# Substitutions in a nanobody against NADH dehydrogenase [ubiquinone] 1 alpha subcomplex subunit 2

The target is eukaryotic NADH dehydrogenase [ubiquinone] 1 alpha subcomplex subunit 2.

Target sequence: MAAAVVRGLGSALAKNLREIRIHVCQTSAASKGTRDFVEQHYVDLKRANADFPILVRECSGVEARLWARYDLGKERSVSLDNMSVDQVAQSLHTLVQAKP

Starting nanobody, numbered sequentially rather than by an antibody scheme: QVQLVESGGGVVQPGRSLRLSCAASGSISSIRVTGWYRQAPGKQRELVASIRSRDGSTNYADSVKGRFTISRDNSKNTMYLQMNSLKPEDTAVYYCYAFGMKRASSDYIDLKVYWGQGTQVTVSS

Co-folded model of the target and the binder:
């Protein structure tokens, strides 16, 4: 599921997005899926999108959240709290497809 | 800086086994995941197997489950890929990799991926 979603995104992140940011708590159960997603899939995303900014912030107690920045300074975000790795991957796909 | 050196590749007949080794040196304390990717001619590099440093949990591509086993020898900072029941479709260059996460500033994480030079595995009659 998540690997197929990441593979399907390929090199397309910069097509619609300028940056993504991932906020995550380093220890909470609510962020576990987000931590696992980074550990399991950052490598493939970065290989396919070498010049695209993928930023990770770890803060104690923070809500897990995915931010996307688009053209003209527009941003969207989605909560990743309590999501599985597959749900995190799908949330990224949804933001990549969005037209803010 | 992390250095990764693979060994153990070669030419074998279908049904046979090989064991790949990957020795790690340098600043290895920040490494969260190690494992193997492979790249067949004309295809993209794909994950084969990985092992998490924190708890030793493993992940395998579906195409190799039950045939390949990843393991670590922490005393030698060496990781292995035991490849059994090899098939022609396993023919590829195999790359050892390491994924590091190190706190770079207050809350930001420095993310780094390290690659070995690759070792050729060829399965043919």
């Amino acid at each position: 599921m998540a690997a197929a979603v990441v593979r399907g995104l390929g090199s397309a992140l910069a097509k619609n997005l300028r940056e993504i940011r991932i906020h995550v708590c380093q220890t909470s159960a609510a962020s576990k899926g987000t931590r696992d997603f980074v550990e399991q899939h950052y490598v493939d995303l970065k290989r396919a999108n070498a010049d695209f900014p993928i930023l990770v912030r770890e803060c104690s107690g923070v809500e897990a959240r995915l931010w996307a920045r688009y053209d003209l300074g527009k941003e969207r975000s989605v909560s990743l709290d309590n999501m599985s790795v597959d749900q995190v991957a799908q949330s990224l796909h949804t933001l990549v497809q969005a037209k803010p | 800086q992390v250095q990764l050196v693979e060994s153990g590749g070669g030419v074998v007949q279908p049904g046979r086994s090989l064991r790949l080794s990957c020795a790690a040196s340098g600043s290895i304390s920040s490494i969260r995941v190690t494992g193997w990717y492979r790249q067949a001619p004309g295809k993209q590099r794909e994950l084969v197997a990985s092992i998490r440093s924190r708890d030793g949990s493993t992940n395998y591509a579906d195409s190799v489950k039950g045939r390949f086993t990843i393991s670590r020898d922490n005393s030698k900072n060496t990781m292995y890929l035991q490849m059994n029941s090899l098939k022609p479709e396993d023919t590829a260059v195999y790359y050892c990799y390491a994924f590091g996460m190190k706190r770079a500033s207050s809350d930001y994480i420095d993310l780094k991926v390290y690659w070995g030079q690759g070792t050729q595995v060829t399965v043919s009659s």

All structures and binding effects described here are computed predictions, and none has been measured.

## Step 1: Tyr108 to Ile

Is binding tighter or looser after changing the binder's Tyr108 to Ile?

Result: Neither, really; predicted binding is about the same. In the CDR3 loop, Tyr108 lies against target strand residues Leu55 and Arg57, whereas the smaller Ile only grazes Val56 and Arg57. Binder Arg103 gains a hydrogen bond to the backbone of target Glu58, which may offset the lost packing. The starting design remains the parent sequence.

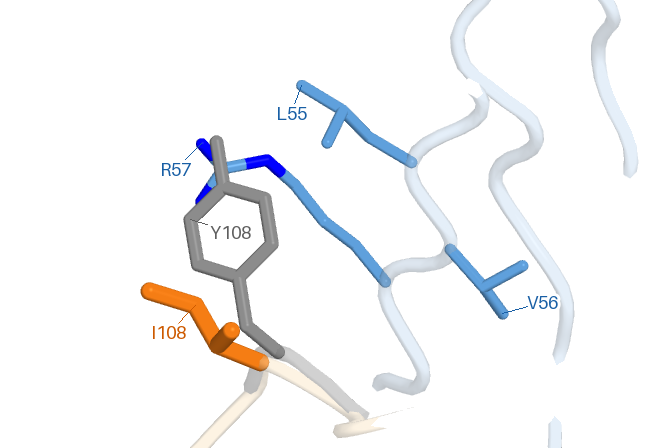
Tyr108 to Ile, with the old side chain in gray, the new one in orange, and target Leu55, Val56 and Arg57 in blue. Each close-up shows one of several predicted models, with close polar atoms joined by dashes; the text counts only contacts that most of the models share.

## Step 2: Tyr97 to Lys and Asp107 to Glu

Are Tyr97 to Lys and Asp107 to Glu, both in CDR3, worth making?

Result: Probably not; binding is predicted to fall sharply. In the parent sequence, Tyr97 rests on target Val43, while Asp107 forms a salt bridge with target Arg57 and a backbone hydrogen bond with Glu58. The variant cannot be placed reliably on the target. A charge beside nonpolar Val43 could be costly, but neither substitution is tested alone. Both are dropped.

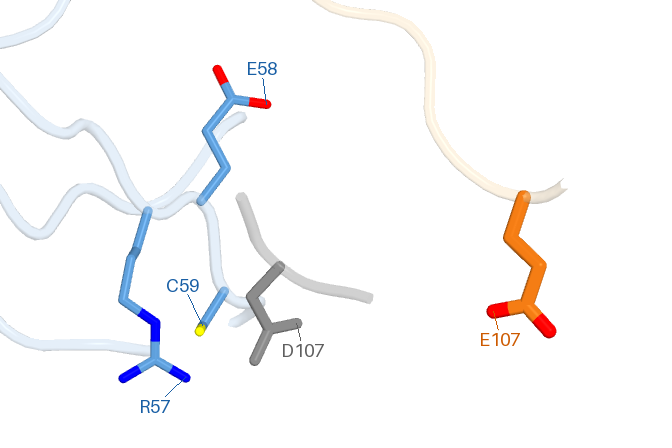
Asp107 to Glu, with the variant overlaid on the earlier pose beside target Arg57, Glu58 and Cys59.

## Step 3: Arg32 to Lys and Leu111 to Val

Is there reason to worry about binding with Arg32 to Lys and Leu111 to Val?

Result: Yes, binding is predicted to worsen greatly. Arg32 in CDR1 pairs with target Glu39, and Leu111 in CDR3 sits against target Tyr42 and Val56. Both replacements keep their chemical class but are shorter, so lost reach is plausible, although the variant yields no dependable pose to confirm it. Neither is kept.

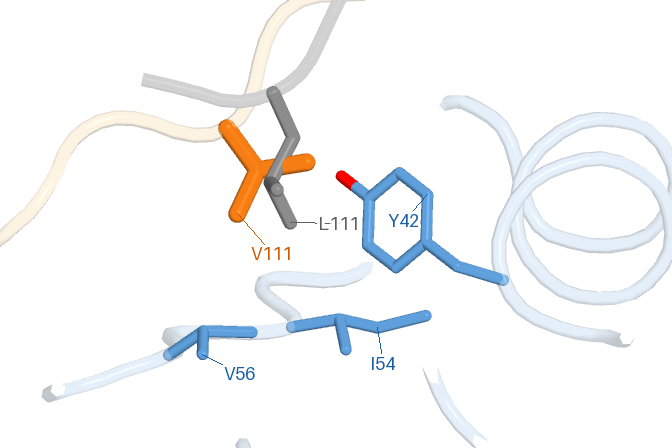
Leu111 to Val, shown with target Tyr42, Ile54 and Val56.

## Step 4: Arg103 to Ile and Leu111 to Glu

Before Arg103 to Ile and Leu111 to Glu go on the order sheet, do they hurt binding?

Result: Yes, predicted binding suffers badly. Ile103 in CDR3 gives up the arginine's salt bridge to target Glu58 and finds no lasting partner. Glu111 still meets target Tyr42 and Val56, but brings a charge to a largely nonpolar patch, and the binder shifts. Either change could explain the loss, and the parent sequence stands.

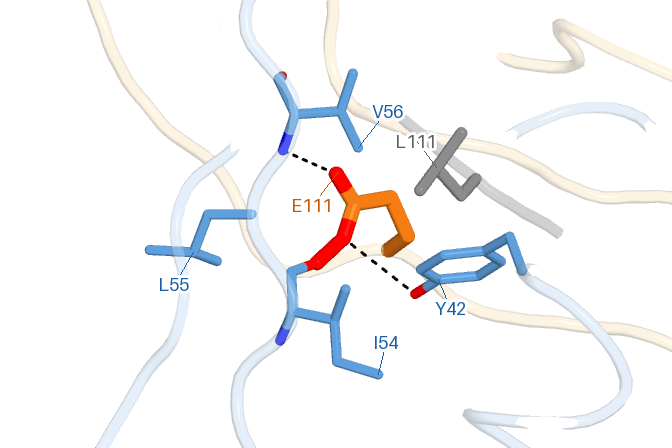
Leu111 to Glu, shown with target Tyr42, Ile54, Leu55 and Val56.

## Step 5: Tyr108 to Trp and Ile109 to Leu

Is Tyr108 to Trp with Ile109 to Leu a good or a bad idea for binding?

Result: A good idea; predicted affinity rises. Where Tyr108 covers target Leu55 and Arg57, the broader Trp ring spans His23, Arg57, Glu58 and Cys59. The backbone hydrogen bond from position 109 moves from target Val56 to Glu58, and binder Leu111 bonds to Val56 instead. Binder Asp110 gains a salt bridge with target Arg57, while binder Tyr37 and Phe99 lose some helix contact. A better fit along the strand may be responsible, though the credit cannot be divided. Both substitutions enter the parent sequence.

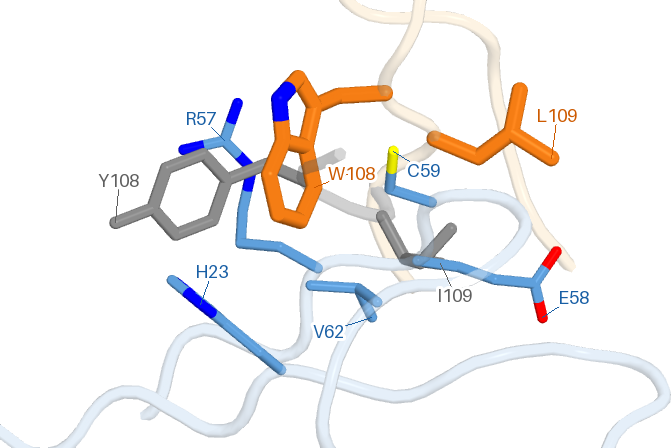
Tyr108 to Trp and Ile109 to Leu, with the old binder overlaid on the new pose near target His23, Arg57, Glu58 and Cys59.

## Step 6: Leu109 to Arg and Leu111 to Tyr

Does binding tighten or loosen with Leu109 to Arg and Leu111 to Tyr?

Result: It is predicted to loosen. Arg109 keeps the backbone bond to target Glu58 and replaces packing there with a salt bridge. Tyr111 stays on target Val56 but leaves Tyr42 for Val24, Val38 and Glu58. These new contacts look favorable, so they do not readily explain the decline. The pair is discarded.

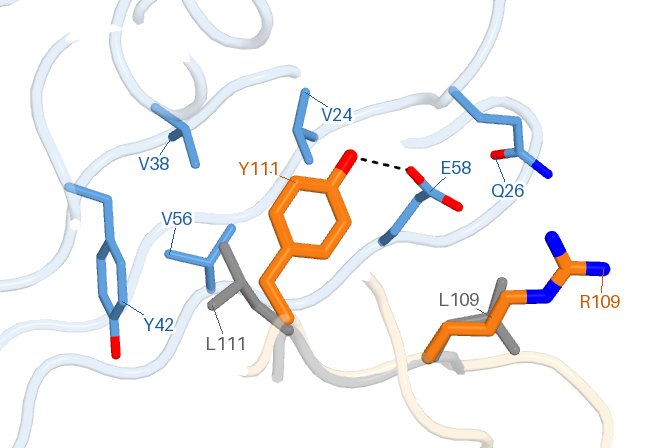
Leu111 to Tyr and Leu109 to Arg, shown with target Val24, Val38, Tyr42, Val56 and Glu58.

## Step 7: Leu109 to Arg

Is Leu109 to Arg worth making on its own?

Result: Probably not; binding is expected to fall. The binder shifts, and Arg109 makes only a backbone hydrogen bond to target Val56. Binder Trp108 loses target Glu58 and Cys59, and binder Asp110 loses its salt bridge. A long, charged side chain here seems to unsettle its neighbors even without Tyr111. Leu109 stays.

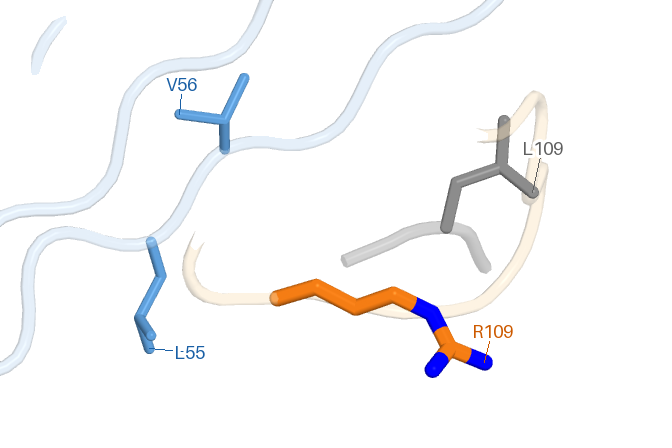
Leu109 to Arg, with the old binder overlaid on the new pose beside target Leu55 and Val56.

## Step 8: Ala104 to Thr

Should Ala104 to Thr raise concern about binding?

Result: No, it seems to leave predicted binding alone. Either residue at this CDR3 position merely brushes target Arg57, so threonine's added hydroxyl and methyl groups apparently have little to engage. The parent sequence keeps Ala104.

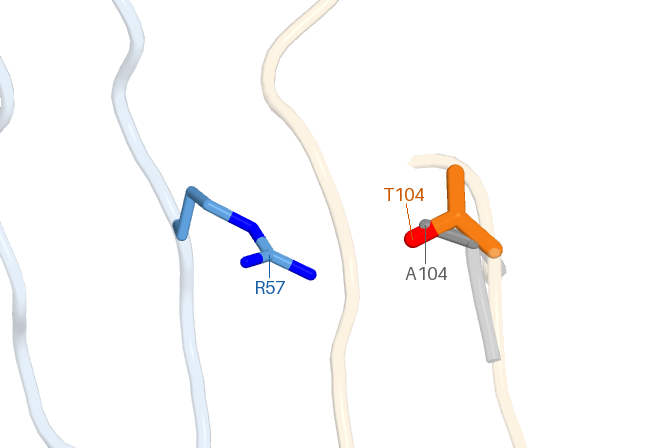
Ala104 to Thr, shown with target Arg57.

## Step 9: Asp107 to Gly

Would ordering the binder with Asp107 to Gly cost any binding?

Result: No, it is actually predicted to help. In the current parent sequence, Asp107 only skims target Glu58, Cys59 and Ser60, whereas Gly107 makes a backbone hydrogen bond with Glu58. The pose shifts, and binder Tyr37, Arg52 and Phe99 gain helix contacts while Trp108 leaves target His23 and Glu58. Lacking a side chain, glycine may let the loop turn closer to the strand. Gly107 is carried forward.

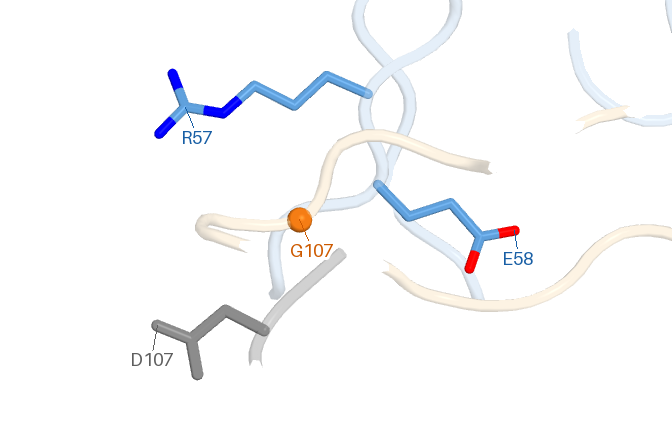
Asp107 to Gly, with the old binder overlaid on the new pose beside target Arg57 and Glu58.

## Step 10: Ile28 to Thr and Ser106 to Gly

Good idea or bad idea for binding: Ile28 to Thr with Ser106 to Gly?

Result: Neither, really; computed binding holds steady. Position 28 in CDR1 has no persistent target contact before or after. Position 106 in CDR3 bonds to target Arg57 through its backbone, which glycine can do as well as serine. The parent sequence is unchanged.

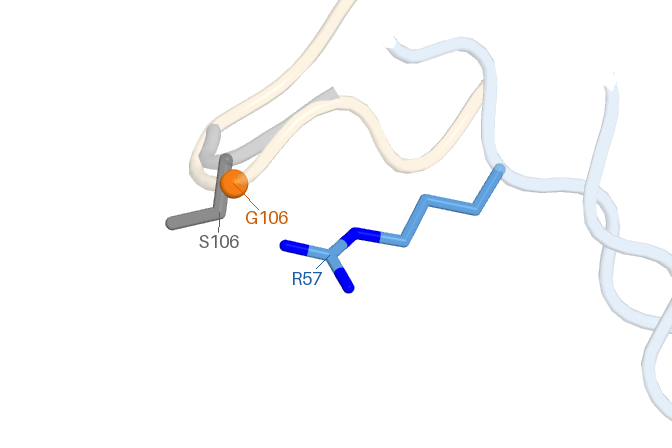
Ser106 to Gly, shown with target Arg57.

## Step 11: Gly107 to Lys

Tighter or looser binding after Gly107 to Lys?

Result: Looser, by prediction. Lys107 touches target Cys59 but gives up the backbone bond to Glu58. As the pose moves, binder Arg103 loses its salt bridge to target Glu58, and binder Ser106 its bond to target Arg57. Both Asp and Lys trail Gly in this version of the loop, suggesting that size or flexibility matters more than the sign of the charge. Gly107 stays.

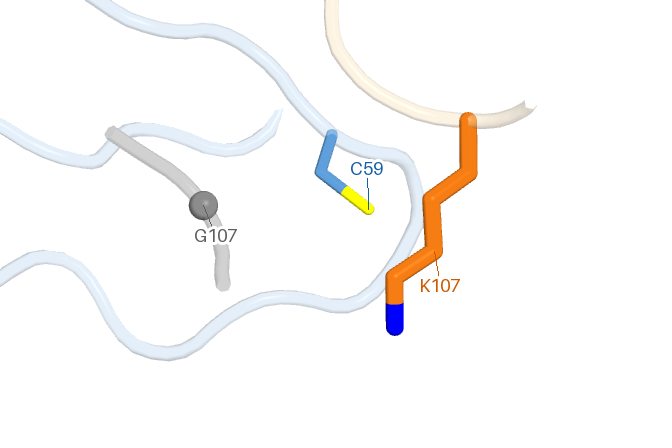
Gly107 to Lys, with the old binder overlaid on the new pose beside target Cys59.

## Step 12: Ser53 to Ile and Phe99 to Leu

Is it worth combining Ser53 to Ile with Phe99 to Leu?

Result: Probably, yes; a gain in binding is predicted. Position 53 in CDR2 makes no stable target contact either way. In CDR3, Phe99 touches target helix residues Val38, Glu39, Tyr42 and Val43, while Leu99 retains only Tyr42. Binder Arg103 gains packing against target Glu58. The contacts do not clearly explain the improvement, and either substitution could be its source. Both join the parent sequence.

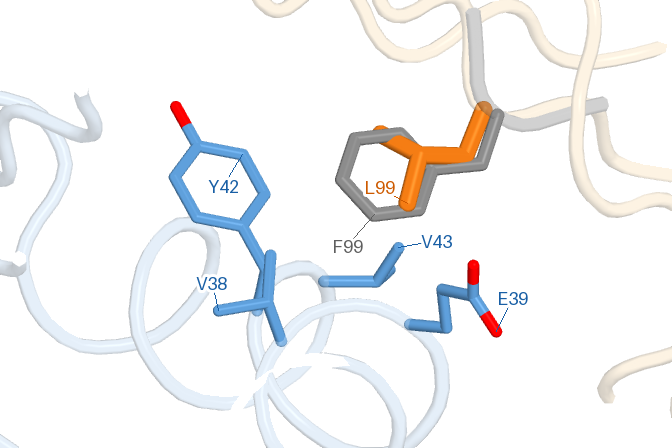
Phe99 to Leu, shown with target Val38, Glu39, Tyr42 and Val43.

## Step 13: Leu109 to Ala and Leu111 to Trp

Are Leu109 to Ala and Leu111 to Trp cause for worry about binding?

Result: Yes, binding is predicted to become far weaker. Ala109 loses leucine's packing against target Val56 and Glu58. The bulky Trp111 keeps target Val56 but trades Tyr42 for Val38 and Glu39. The binder shifts, breaking its Arg32 salt bridge, by now with target Glu58, and its Ser106 bond to target Arg57. One side chain may be too small, the other too large, or both. The leucines remain.

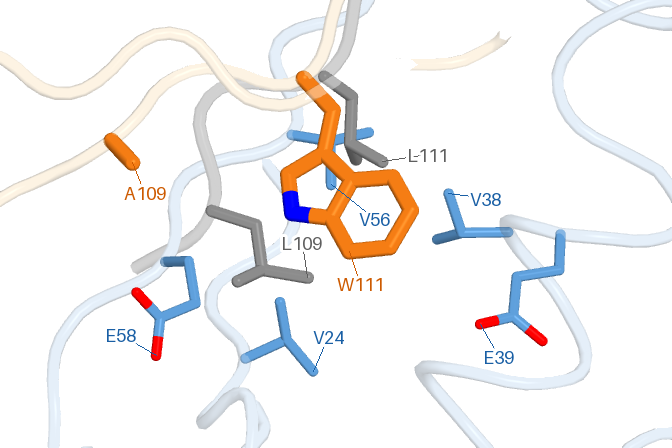
Leu111 to Trp and Leu109 to Ala, with the old binder overlaid on the new pose near target Val38, Glu39, Val56 and Glu58.

## Step 14: Arg103 to Lys

Before Arg103 to Lys is ordered, does it harm binding?

Result: No, it is predicted to be essentially neutral. Lys103 still lies against target Glu58, and a hydrogen bond to that residue's backbone replaces arginine's salt bridge. One polar contact appears to compensate for the other. The parent sequence retains Arg103.

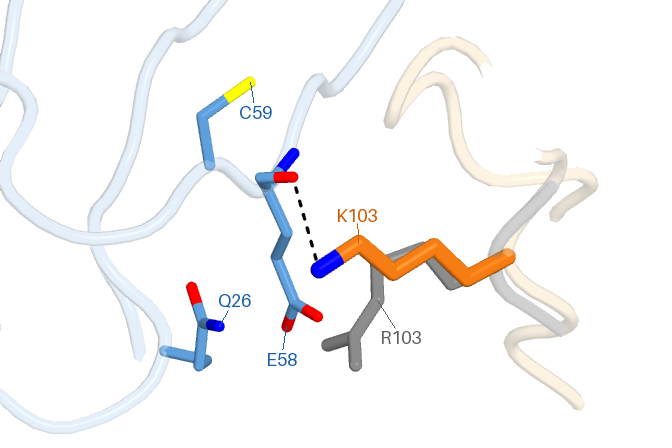
Arg103 to Lys, shown with target Gln26, Glu58 and Cys59.

## Step 15: Ser106 to Gln

Is Ser106 to Gln a good or a bad move for binding?

Result: Neither; modelled binding stays about level. The backbone hydrogen bond to target Arg57 survives, although binder Arg103 loses its packing against target Glu58. Ser, Gly and Gln behave alike here, as expected if the main chain does the work. Ser106 stays.

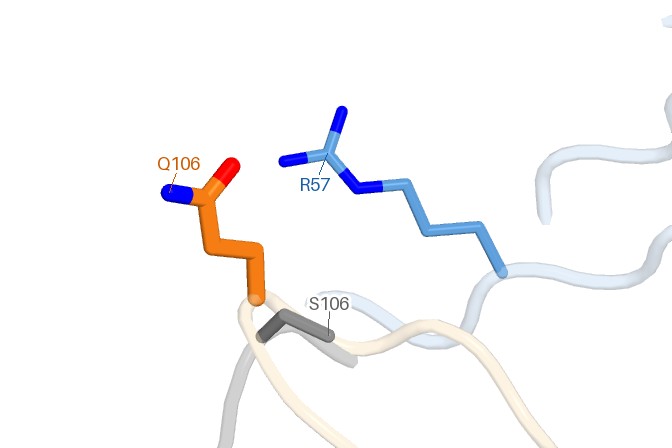
Ser106 to Gln, shown with target Arg57.

## Step 16: Arg103 to Lys and Leu109 to Ile

Do Arg103 to Lys and Leu109 to Ile make binding tighter or looser?

Result: Predicted binding is looser. Lys103 again exchanges its salt bridge for a bond to the backbone of target Glu58. Ile109 keeps leucine's contacts with target Val56 and Glu58, so contacts alone do not explain the loss. Because Lys103 is neutral by itself, Ile109 or the combination is the likely cause, perhaps because branching next to the backbone suits this loop less well. Neither is adopted.

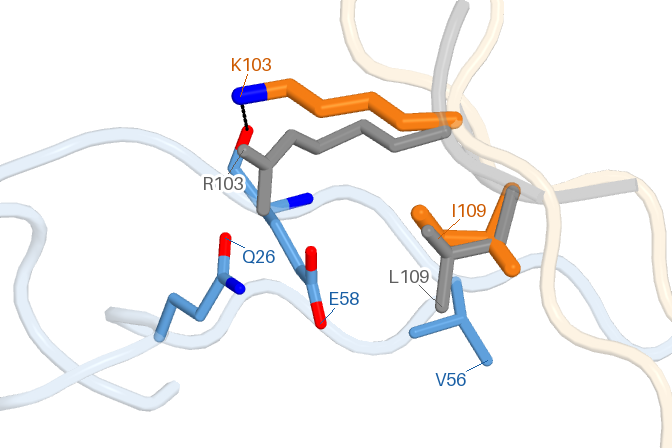
Leu109 to Ile and Arg103 to Lys, shown with target Gln26, Val56 and Glu58.

## Step 17: Arg32 to His and Val113 to Tyr

Would Arg32 to His with Val113 to Tyr be worthwhile?

Result: Probably not; a large drop in binding is predicted. Shorter and mostly uncharged, His32 loses the salt bridge to target Glu58 and hydrogen bonds to Glu39 instead. In CDR3, Tyr113 keeps target Val43 but leaves Tyr42 for Lys46 and Arg47. The lost charge pair and the lost Tyr42 contact are both plausible causes. The parent sequence is retained.

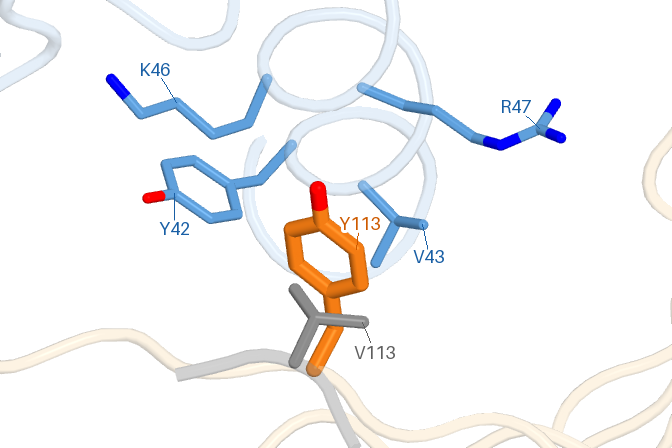
Val113 to Tyr, shown with target Tyr42, Val43, Lys46 and Arg47.

## The resulting design

The best design carries Ser53 to Ile, Phe99 to Leu, Asp107 to Gly, Tyr108 to Trp and Ile109 to Leu. It is predicted to bind far better than the starting nanobody, and its interface is modelled with confidence.

Final sequence: QVQLVESGGGVVQPGRSLRLSCAASGSISSIRVTGWYRQAPGKQRELVASIRIRDGSTNYADSVKGRFTISRDNSKNTMYLQMNSLKPEDTAVYYCYALGMKRASSGWLDLKVYWGQGTQVTVSS

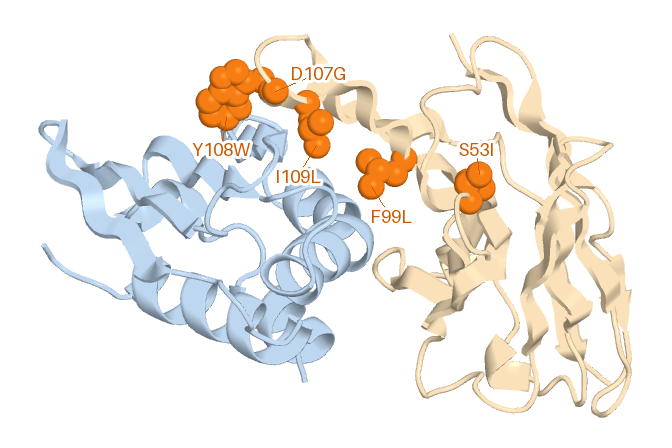
The whole final complex, with the target in pale blue, the binder in pale orange and the side chains that differ from the start as orange spheres.

## What this target wants from a binder

The predictions favor a CDR3 that follows the target's strand, with backbone hydrogen bonds to Val56, Arg57 and Glu58. The preferred binder residues are a flexible Gly107, a broad aromatic Trp108 and an aliphatic Leu109, the latter two gained as a pair. Binder positions 28, 104 and 106 tolerate the substitutions tried.

On the target's helix, the predictions favor nonpolar cover for Tyr42 and Val43. Binder Leu99, Leu111 and Val113 gather around Tyr42, while binder Tyr37, Tyr97 and Trp115 cover Val43. Leu99 is supported only together with Ile53. Positive side chains complete the interface: binder Arg52 pairs with target Asp36 and Glu39, and binder Arg32 and Arg103 with target Glu58. Lys alone is an acceptable replacement at 103.

The predictions argue against Lys or Asp at binder position 107 and Arg at 109, and probably Ile at 109 in the final loop. They also disfavor every variant that replaces binder Arg32, Tyr97, Leu111 or Val113, or removes the charge at 103, although that evidence comes entirely from paired substitutions. Around target Tyr42, they favor moderate aliphatic side chains over larger rings, even when the rings touch more of the target.